Designing a nanobody against an ArsR family regulator

The starting design is a 119-residue nanobody set against the ArsR family transcriptional regulator of Desulfovibrio vulgaris. Every structure and binding outcome here is a computational prediction, and none comes from an assay.

Target: MDTTTQHIEKQAQLFKALGHPSRLRMVHFLKGGARCVCELQELIGSDMSTVSRHLSVLKNAKIVKDEKKGTNVYYSLALPCLSAFLECTYDTPFRRKCCVESMGIANGNQEVEG

Starting binder: EVQLVESGGGLVQPGGSLRLSCAASGFDFYYFNMSWVRQAPGKGLEWVSYINFSGKTTNYADSVKGRFTISRDNSKNTLYLQMNSLRAEDTASYYCARIESPDGKITVWGQGTLVTVSS

The two are predicted to dock like this:
Amino acid sequence: MDTTTQHIEKQAQLFKALGHPSRLRMVHFLKGGARCVCELQELIGSDMSTVSRHLSVLKNAKIVKDEKKGTNVYYSLALPCLSAFLECTYDTPFRRKCCVESMGIANGNQEVEG
Amino acid sequence: EVQLVESGGGLVQPGGSLRLSCAASGFDFYYFNMSWVRQAPGKGLEWVSYINFSGKTTNYADSVKGRFTISRDNSKNTLYLQMNSLRAEDTASYYCARIESPDGKITVWGQGTLVTVSS
Repeated sequence: MDTTTQHIEKQAQLFKALGHPSRLRMVHFLKGGARCVCELQELIGSDMSTVSRHLSVLKNAKIVKDEKKGTNVYYSLALPCLSAFLECTYDTPFRRKCCVESMGIANGNQEVEG
Repeated sequence: EVQLVESGGGLVQPGGSLRLSCAASGFDFYYFNMSWVRQAPGKGLEWVSYINFSGKTTNYADSVKGRFTISRDNSKNTLYLQMNSLRAEDTASYYCARIESPDGKITVWGQGTLVTVSS
């Protein structure tokens, strides 16, 4: 399997891990720094087993990392640039500006609205 | 642009009250823990109060406990500090601060609002 195919497969695994509302909320929450599991549970409002499963999915995809500090386990972003990408996908005027600048004008007369 | 804008400061007599507001913009306010800090003329920064992202956990410096109340309205992206029973020693510039977890480092703060407690 060549290097490009390996990168595409890892990228697909990353997007699959992000494909859940609770996990996306956790990623946005971690923009504010490392959080204990208790804060992540407070954010999501689910039982601890559900929160732990989501964290495992994110950790296995290398989106988050954990660290013990004393008696507590803290989670933080392993991909800090991810938050900026996710914000670019918001349905807001900022998102539209971001996408127009990335595309340039090469295909402007061929673009379909929407 | 990430911004914190404080307001509500002014001149007040001892025993009086003021309510400070802090309008947040340019970031997802809901996801951040927040603090108020103050700086009296000629002195260093003093932490005043803390509130977590949901508003369920608050903490206060001993010097203001029982007199000040921190709160937030996440639907309005606004942090508040209700200051009651003000004393001359509360005279300071008050700053709204966005807190990084877990070390509590301030990454964003505003220009401050001046509170003067004087007869």

Numbering runs sequentially along each chain, without an antibody scheme. The binder's Tyr31 (CDR1) and Phe53 (CDR2) rest on the target's helical Phe29 and Leu43, while its Ser101 and Pro102 (CDR3) lie along the target loop around Ala34. Each trial modifies the best design so far, called the parent.

Does D28N+F53L+P102S make a better binder than the parent? Result: No, it is predicted to be far poorer. No reliable pose emerges. The replacements remove Asp28's salt bridge to target Lys31, shrink the side chain covering target Phe29 and Leu43, and take the proline away from target Ala34 and Tyr74. Any of these could be responsible.

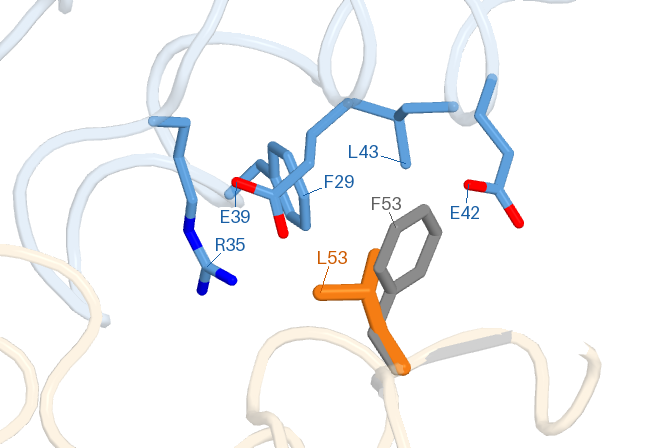
F53L laid onto the parent's pose near target Phe29, Glu42 and Leu43, with the old side chain gray, the new one orange and target residues blue. These views use one predicted model apiece and draw its polar contacts as dashes; the text counts only contacts that most of the models share.

Does F32L+S54R+S101N leave binding better or worse? Result: Much worse, by prediction. In the parent, Phe32 touches target Lys31 and Gly32, Ser54 hydrogen-bonds to target Glu42, and Ser101 pairs backbones with the target loop. Longer side chains may crowd the serine sites, but the variant's placement is too uncertain to tell.

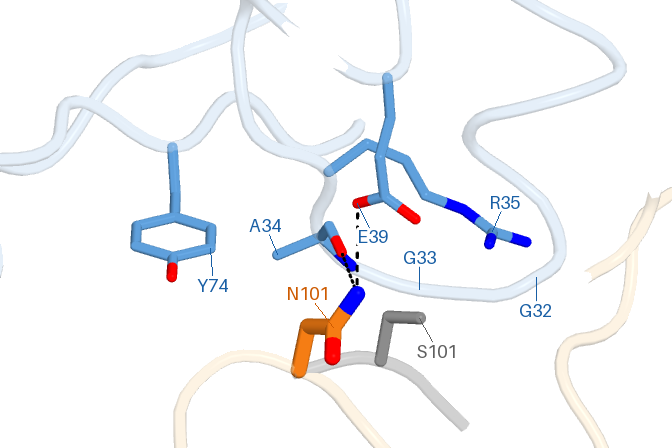
S101N beside target Gly32, Ala34 and Arg35.

How does D28H+Y31I+P102M affect recognition of the target? Result: Predicted recognition suffers. The binder gives up the acid facing target Lys31, the aromatic ring against target His28, Phe29 and Leu43, and a rigid CDR3 proline. Its new contacts cannot be modelled with confidence.

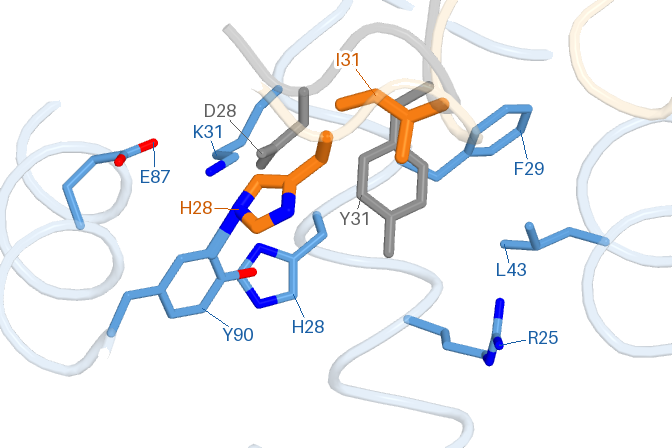
Y31I and D28H near target His28, Phe29, Lys31 and Leu43.

Say we engineer in S101V: gain, loss or no real change? Result: A large predicted loss. Ser101's backbone hydrogen-bonds to that of target Gly32 and Ala34. Valine leaves no dependable pose, suggesting that a branched, nonpolar side chain fits badly at such close quarters.

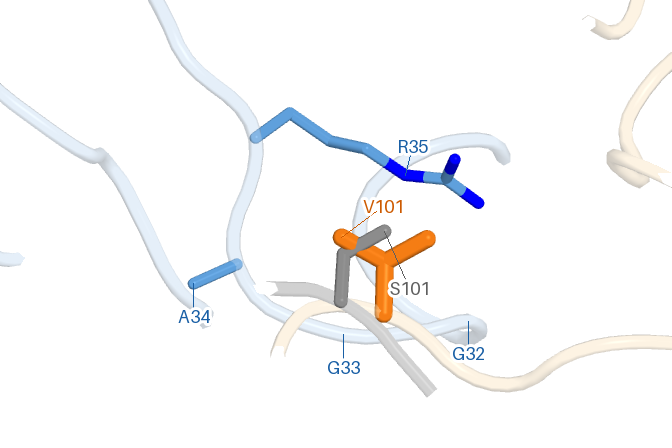
S101V beside target Gly32, Gly33, Ala34 and Arg35.

Is the D103T version a better binder? Result: Yes, it is predicted to be better, and it becomes the parent. Neither residue at this CDR3 position keeps steady contact with the target, so contacts do not explain the gain.

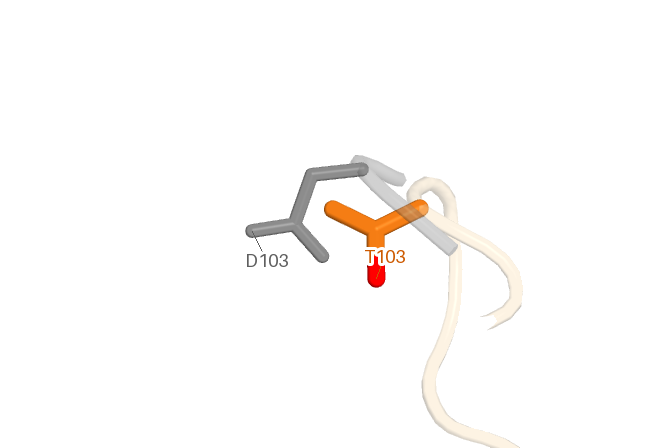
D103T, with no target residue close enough to draw.

Is binding better or worse with S54T? Result: Worse, as modelled. Threonine keeps serine's hydrogen bond to target Glu42 and adds packing there, while the binder's Phe53 reaches target Glu39. Meanwhile, its Asp28 leaves target Tyr90 and its Phe32 leaves target Lys31. The extra methyl may shift the fit.

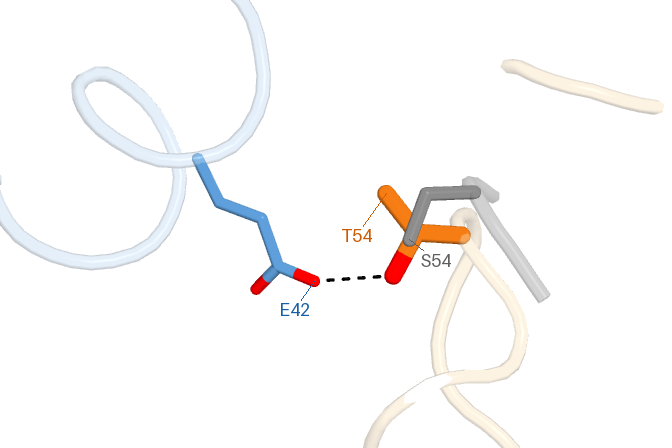
S54T beside target Glu42.

What does Y30T+Y31R+S101E do to recognition? Result: It is predicted to suffer greatly, with no trustworthy pose. Both CDR1 tyrosines had packed against target Leu43. Charges may also clash, since Tyr31 lay against target Arg25 and Ser101 sits near target Glu39.

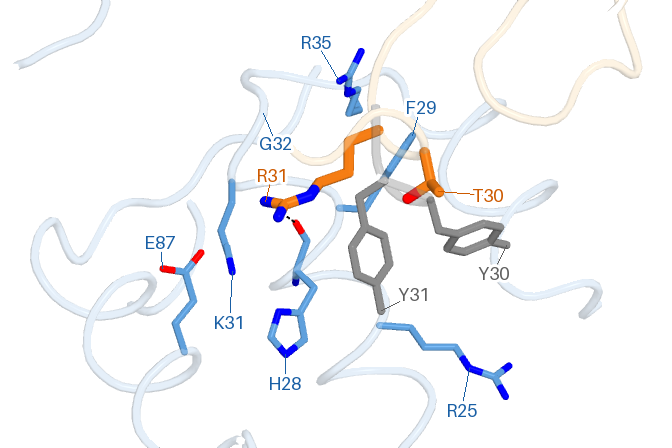
Y31R and Y30T near target Arg25, His28 and Phe29.

Would N33H bring a gain or a loss? Result: A predicted loss. In CDR1, Asn33 only grazes target Arg35 and Glu39, whereas histidine hydrogen-bonds to Glu39. The binder's contacts with target Tyr90 and Lys31 slip as they did with S54T, and the new bond alone is evidently not enough.

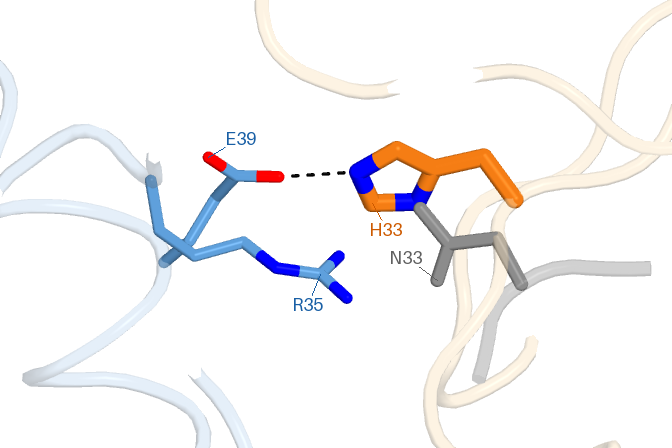
N33H beside target Arg35 and Glu39.

Does Y31S improve on the parent? Result: No, it is computed to be a far poorer binder. Serine keeps the backbone hydrogen bond to target Arg35 and still touches Phe29, but loses the target's Arg25, His28 and Leu43. Tyrosine's broad ring probably matters because it spans this whole patch.

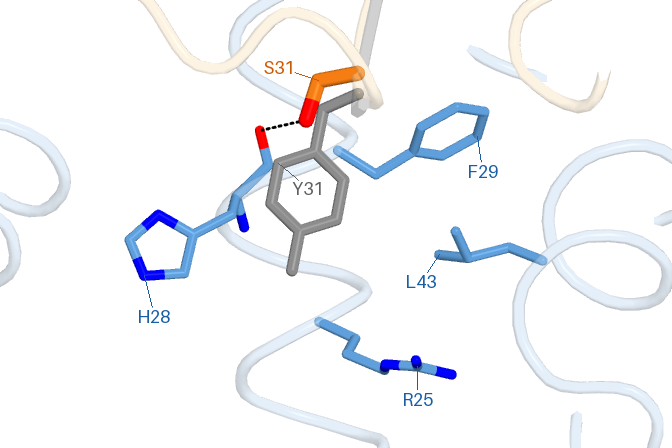
Y31S near target Arg25, His28, Phe29 and Leu43.

Does Y30E+N33H+P102Y strengthen or weaken binding? Result: Predicted binding strengthens, and this becomes the parent. Tyr102 keeps proline's packing on target Ala34 and Tyr74 and reaches the target's strands, hydrogen-bonding to Glu67 and, through backbone, to Lys69. The binder's His33 and Ser101 hydrogen-bond to target Glu39, while Glu30 gives up tyrosine's contact with target Leu43. The same Tyr90 and Lys31 contacts slip again, so losing them need not prevent a gain.

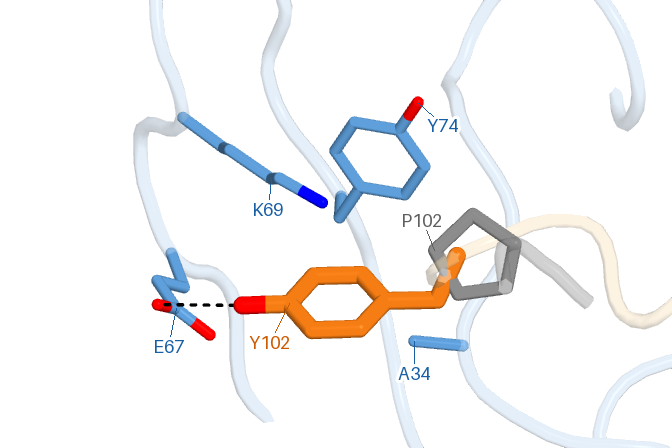
P102Y among target Ala34, Glu67, Lys69 and Tyr74.

How is recognition affected by H33R+F53R+S54R? Result: It falls sharply in the prediction. Arginines might seem suited to target Glu39 and Glu42, but they replace existing hydrogen-bond partners and the ring covering target Phe29 and Leu43. No convincing pose is found, perhaps because they are too bulky.

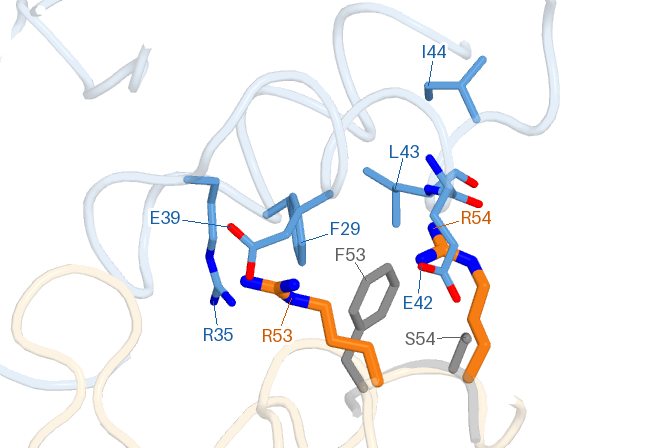
F53R and S54R laid onto the parent's pose near target Phe29, Glu39, Glu42 and Leu43.

Suppose we introduce F32G+H33K+S101K: gain or loss? Result: A heavy predicted loss, with the pose unresolved. Phe32's ring no longer covers target Gly32, and lysines replace the partners of target Glu39. They may be too long here, or repelled by target Arg35.

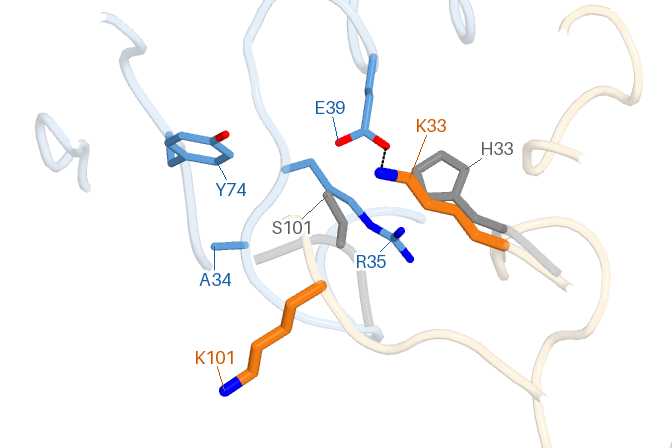
S101K and H33K near target Arg35 and Glu39.

Is H33G+N52D+S101G a better binder than the parent? Result: No, it is expected to be much poorer. The glycines remove the side chains that meet target Glu39, and an acid replaces Asn52, which hydrogen-bonds from CDR2 to target Glu42. Lost bonds and repulsion are plausible causes, though there is no firm pose to check.

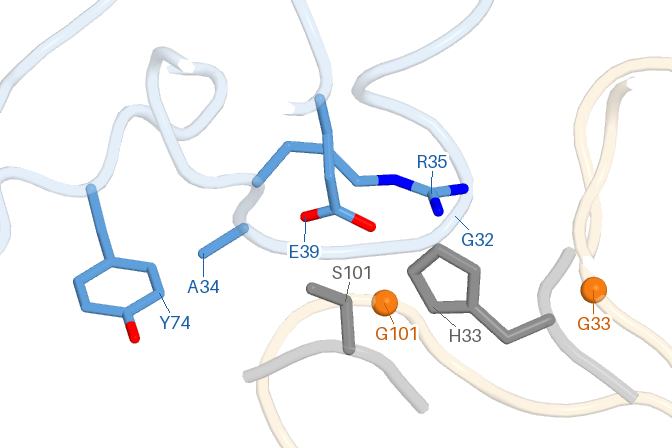
S101G and H33G near target Ala34, Arg35 and Glu39.

Does S101R leave binding better or worse? Result: Far worse, by prediction. Arginine could in principle pair with target Glu39, as serine's hydroxyl does, yet the binder finds no settled pose. Together with S101V, this suggests a site with little room.

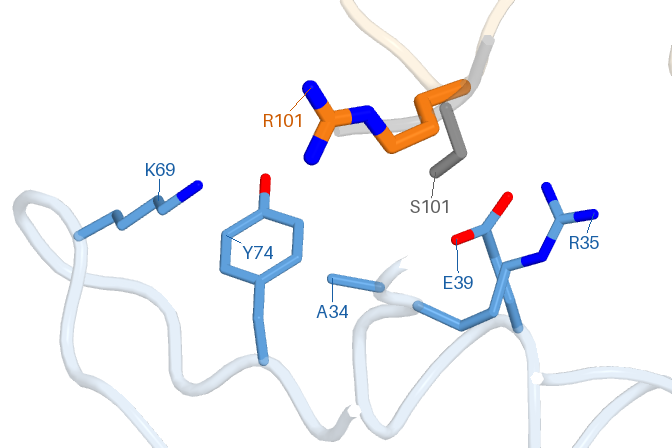
S101R near target Ala34, Arg35 and Glu39.

What is the effect of F32Y+H33S+N52R on recognition? Result: Modelled recognition declines. Tyr32 still rests on target Gly32, and Arg52 turns a hydrogen bond with target Glu42 into a salt bridge, but Ser33 loses histidine's hold on target Glu39. The salt bridge does not rescue the combination.

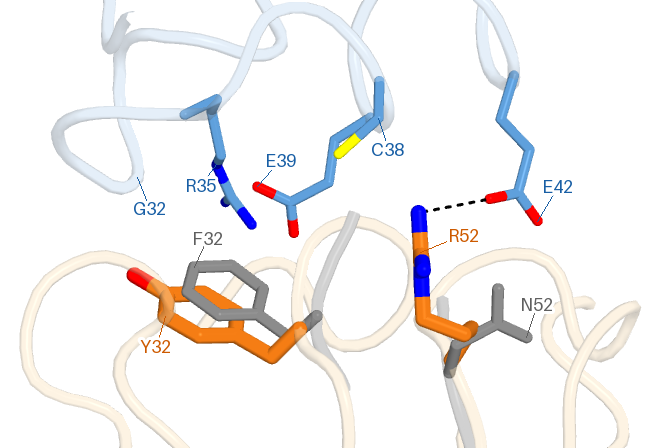
N52R and F32Y near target Gly32, Glu39 and Glu42.

Would F32Y alone mean gain, loss or no real change? Result: No real change is predicted, and the parent stays. Either ring lies against target Gly32, and the hydroxyl finds no partner. The previous decline therefore probably comes from H33S, N52R or both.

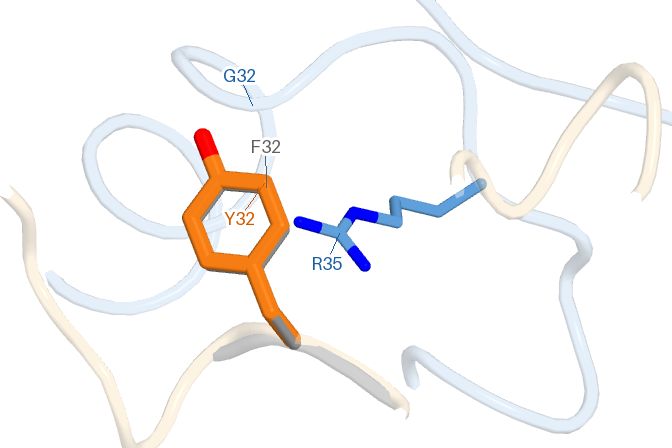
F32Y beside target Gly32 and Arg35.

Does K56R+E100D+K105E make a better binder? Result: Yes, it is predicted to, and it becomes the parent. In CDR2, Arg56 only brushes target Glu42, as lysine did. In CDR3, Asp100 now skims target Gly32, and position 105 still has no lasting contact. The binder's Ser101 gains a hydrogen bond to target Arg35, hinting at a better-seated loop, but no single replacement can be credited.

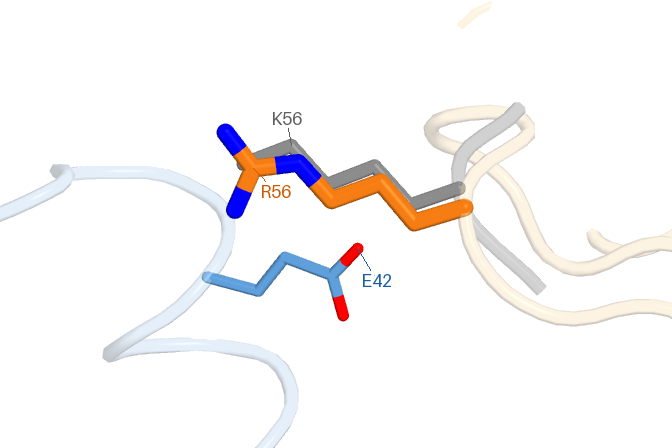
K56R beside target Glu42.

Is binding better or worse after F32N+F53K+S101M? Result: Much worse, as computed, and no clear pose remains. Polar side chains replace the rings on target Gly32 and on Phe29 and Leu43, while methionine cannot supply serine's hydroxyl to target Arg35 and Glu39.

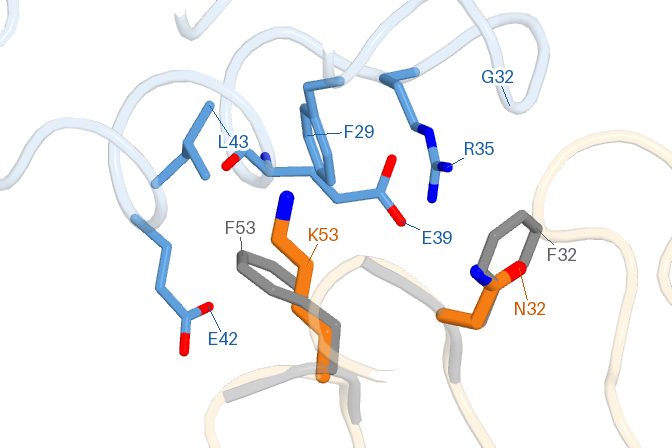
F53K and F32N laid onto the parent's pose near target Phe29, Gly32 and Leu43.

How does Y102P affect recognition? Result: Predicted recognition suffers greatly. Proline still touches target Ala34 and Tyr74 but loses Glu67 and Lys69, and the binder's His33 stops packing on target Glu39. This isolated reversal suggests that tyrosine's reach to the strands is a major support of the interface.

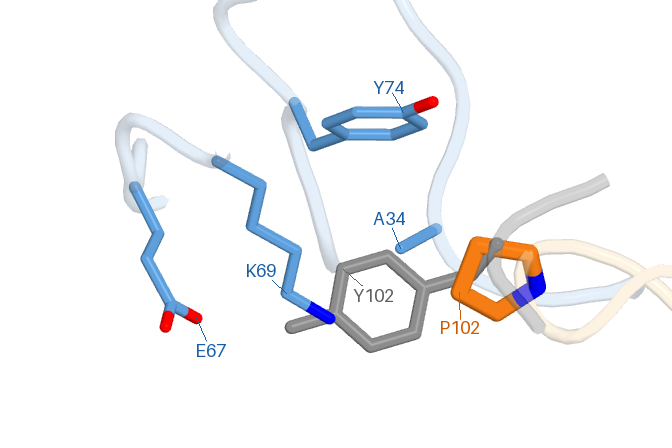
Y102P among target Ala34, Glu67, Lys69 and Tyr74.

The best design overall carries Y30E+N33H+K56R+E100D+P102Y+D103T+K105E. It is predicted to bind far better than the start, with a confidently modelled interface.

Final binder: EVQLVESGGGLVQPGGSLRLSCAASGFDFEYFHMSWVRQAPGKGLEWVSYINFSGRTTNYADSVKGRFTISRDNSKNTLYLQMNSLRAEDTASYYCARIDSYTGEITVWGQGTLVTVSS

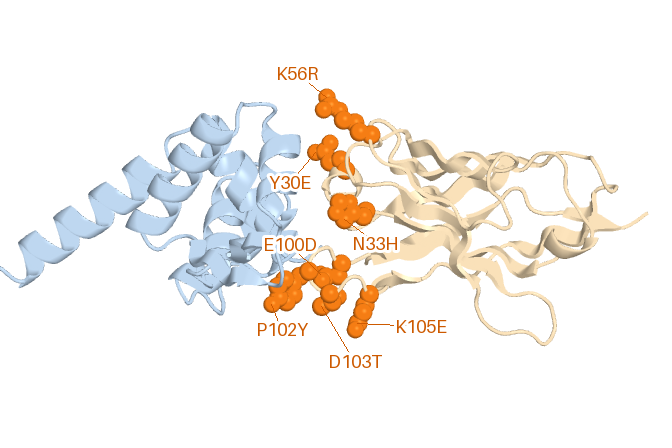
The final complex, with the target pale blue, the binder pale orange and side chains that differ from the start as orange spheres.

What does this target want from a binder? The predictions favor tyrosine at binder position 31, spanning target His28, Phe29 and Leu43, and tyrosine at 102, reaching from target Ala34 and Tyr74 to Glu67 and Lys69. They also favor a small serine at 101, between target Arg35 and Glu39. Phe53 covers target Phe29 and Leu43 in the best design, though it was never replaced alone, and position 32 accepts phenylalanine or tyrosine.

The target's Glu39 and Glu42 appear best served by compact hydrogen-bond donors: the binder's Asn52, Ser54 and His33, although histidine appears in a gain only alongside Y30E and P102Y. The predictions argue against shrinking the aromatic side chains, enlarging Ser54 or Ser101, or crowding those glutamates with arginine and lysine at positions 33, 52 to 54 and 101 merely because the charges are opposite.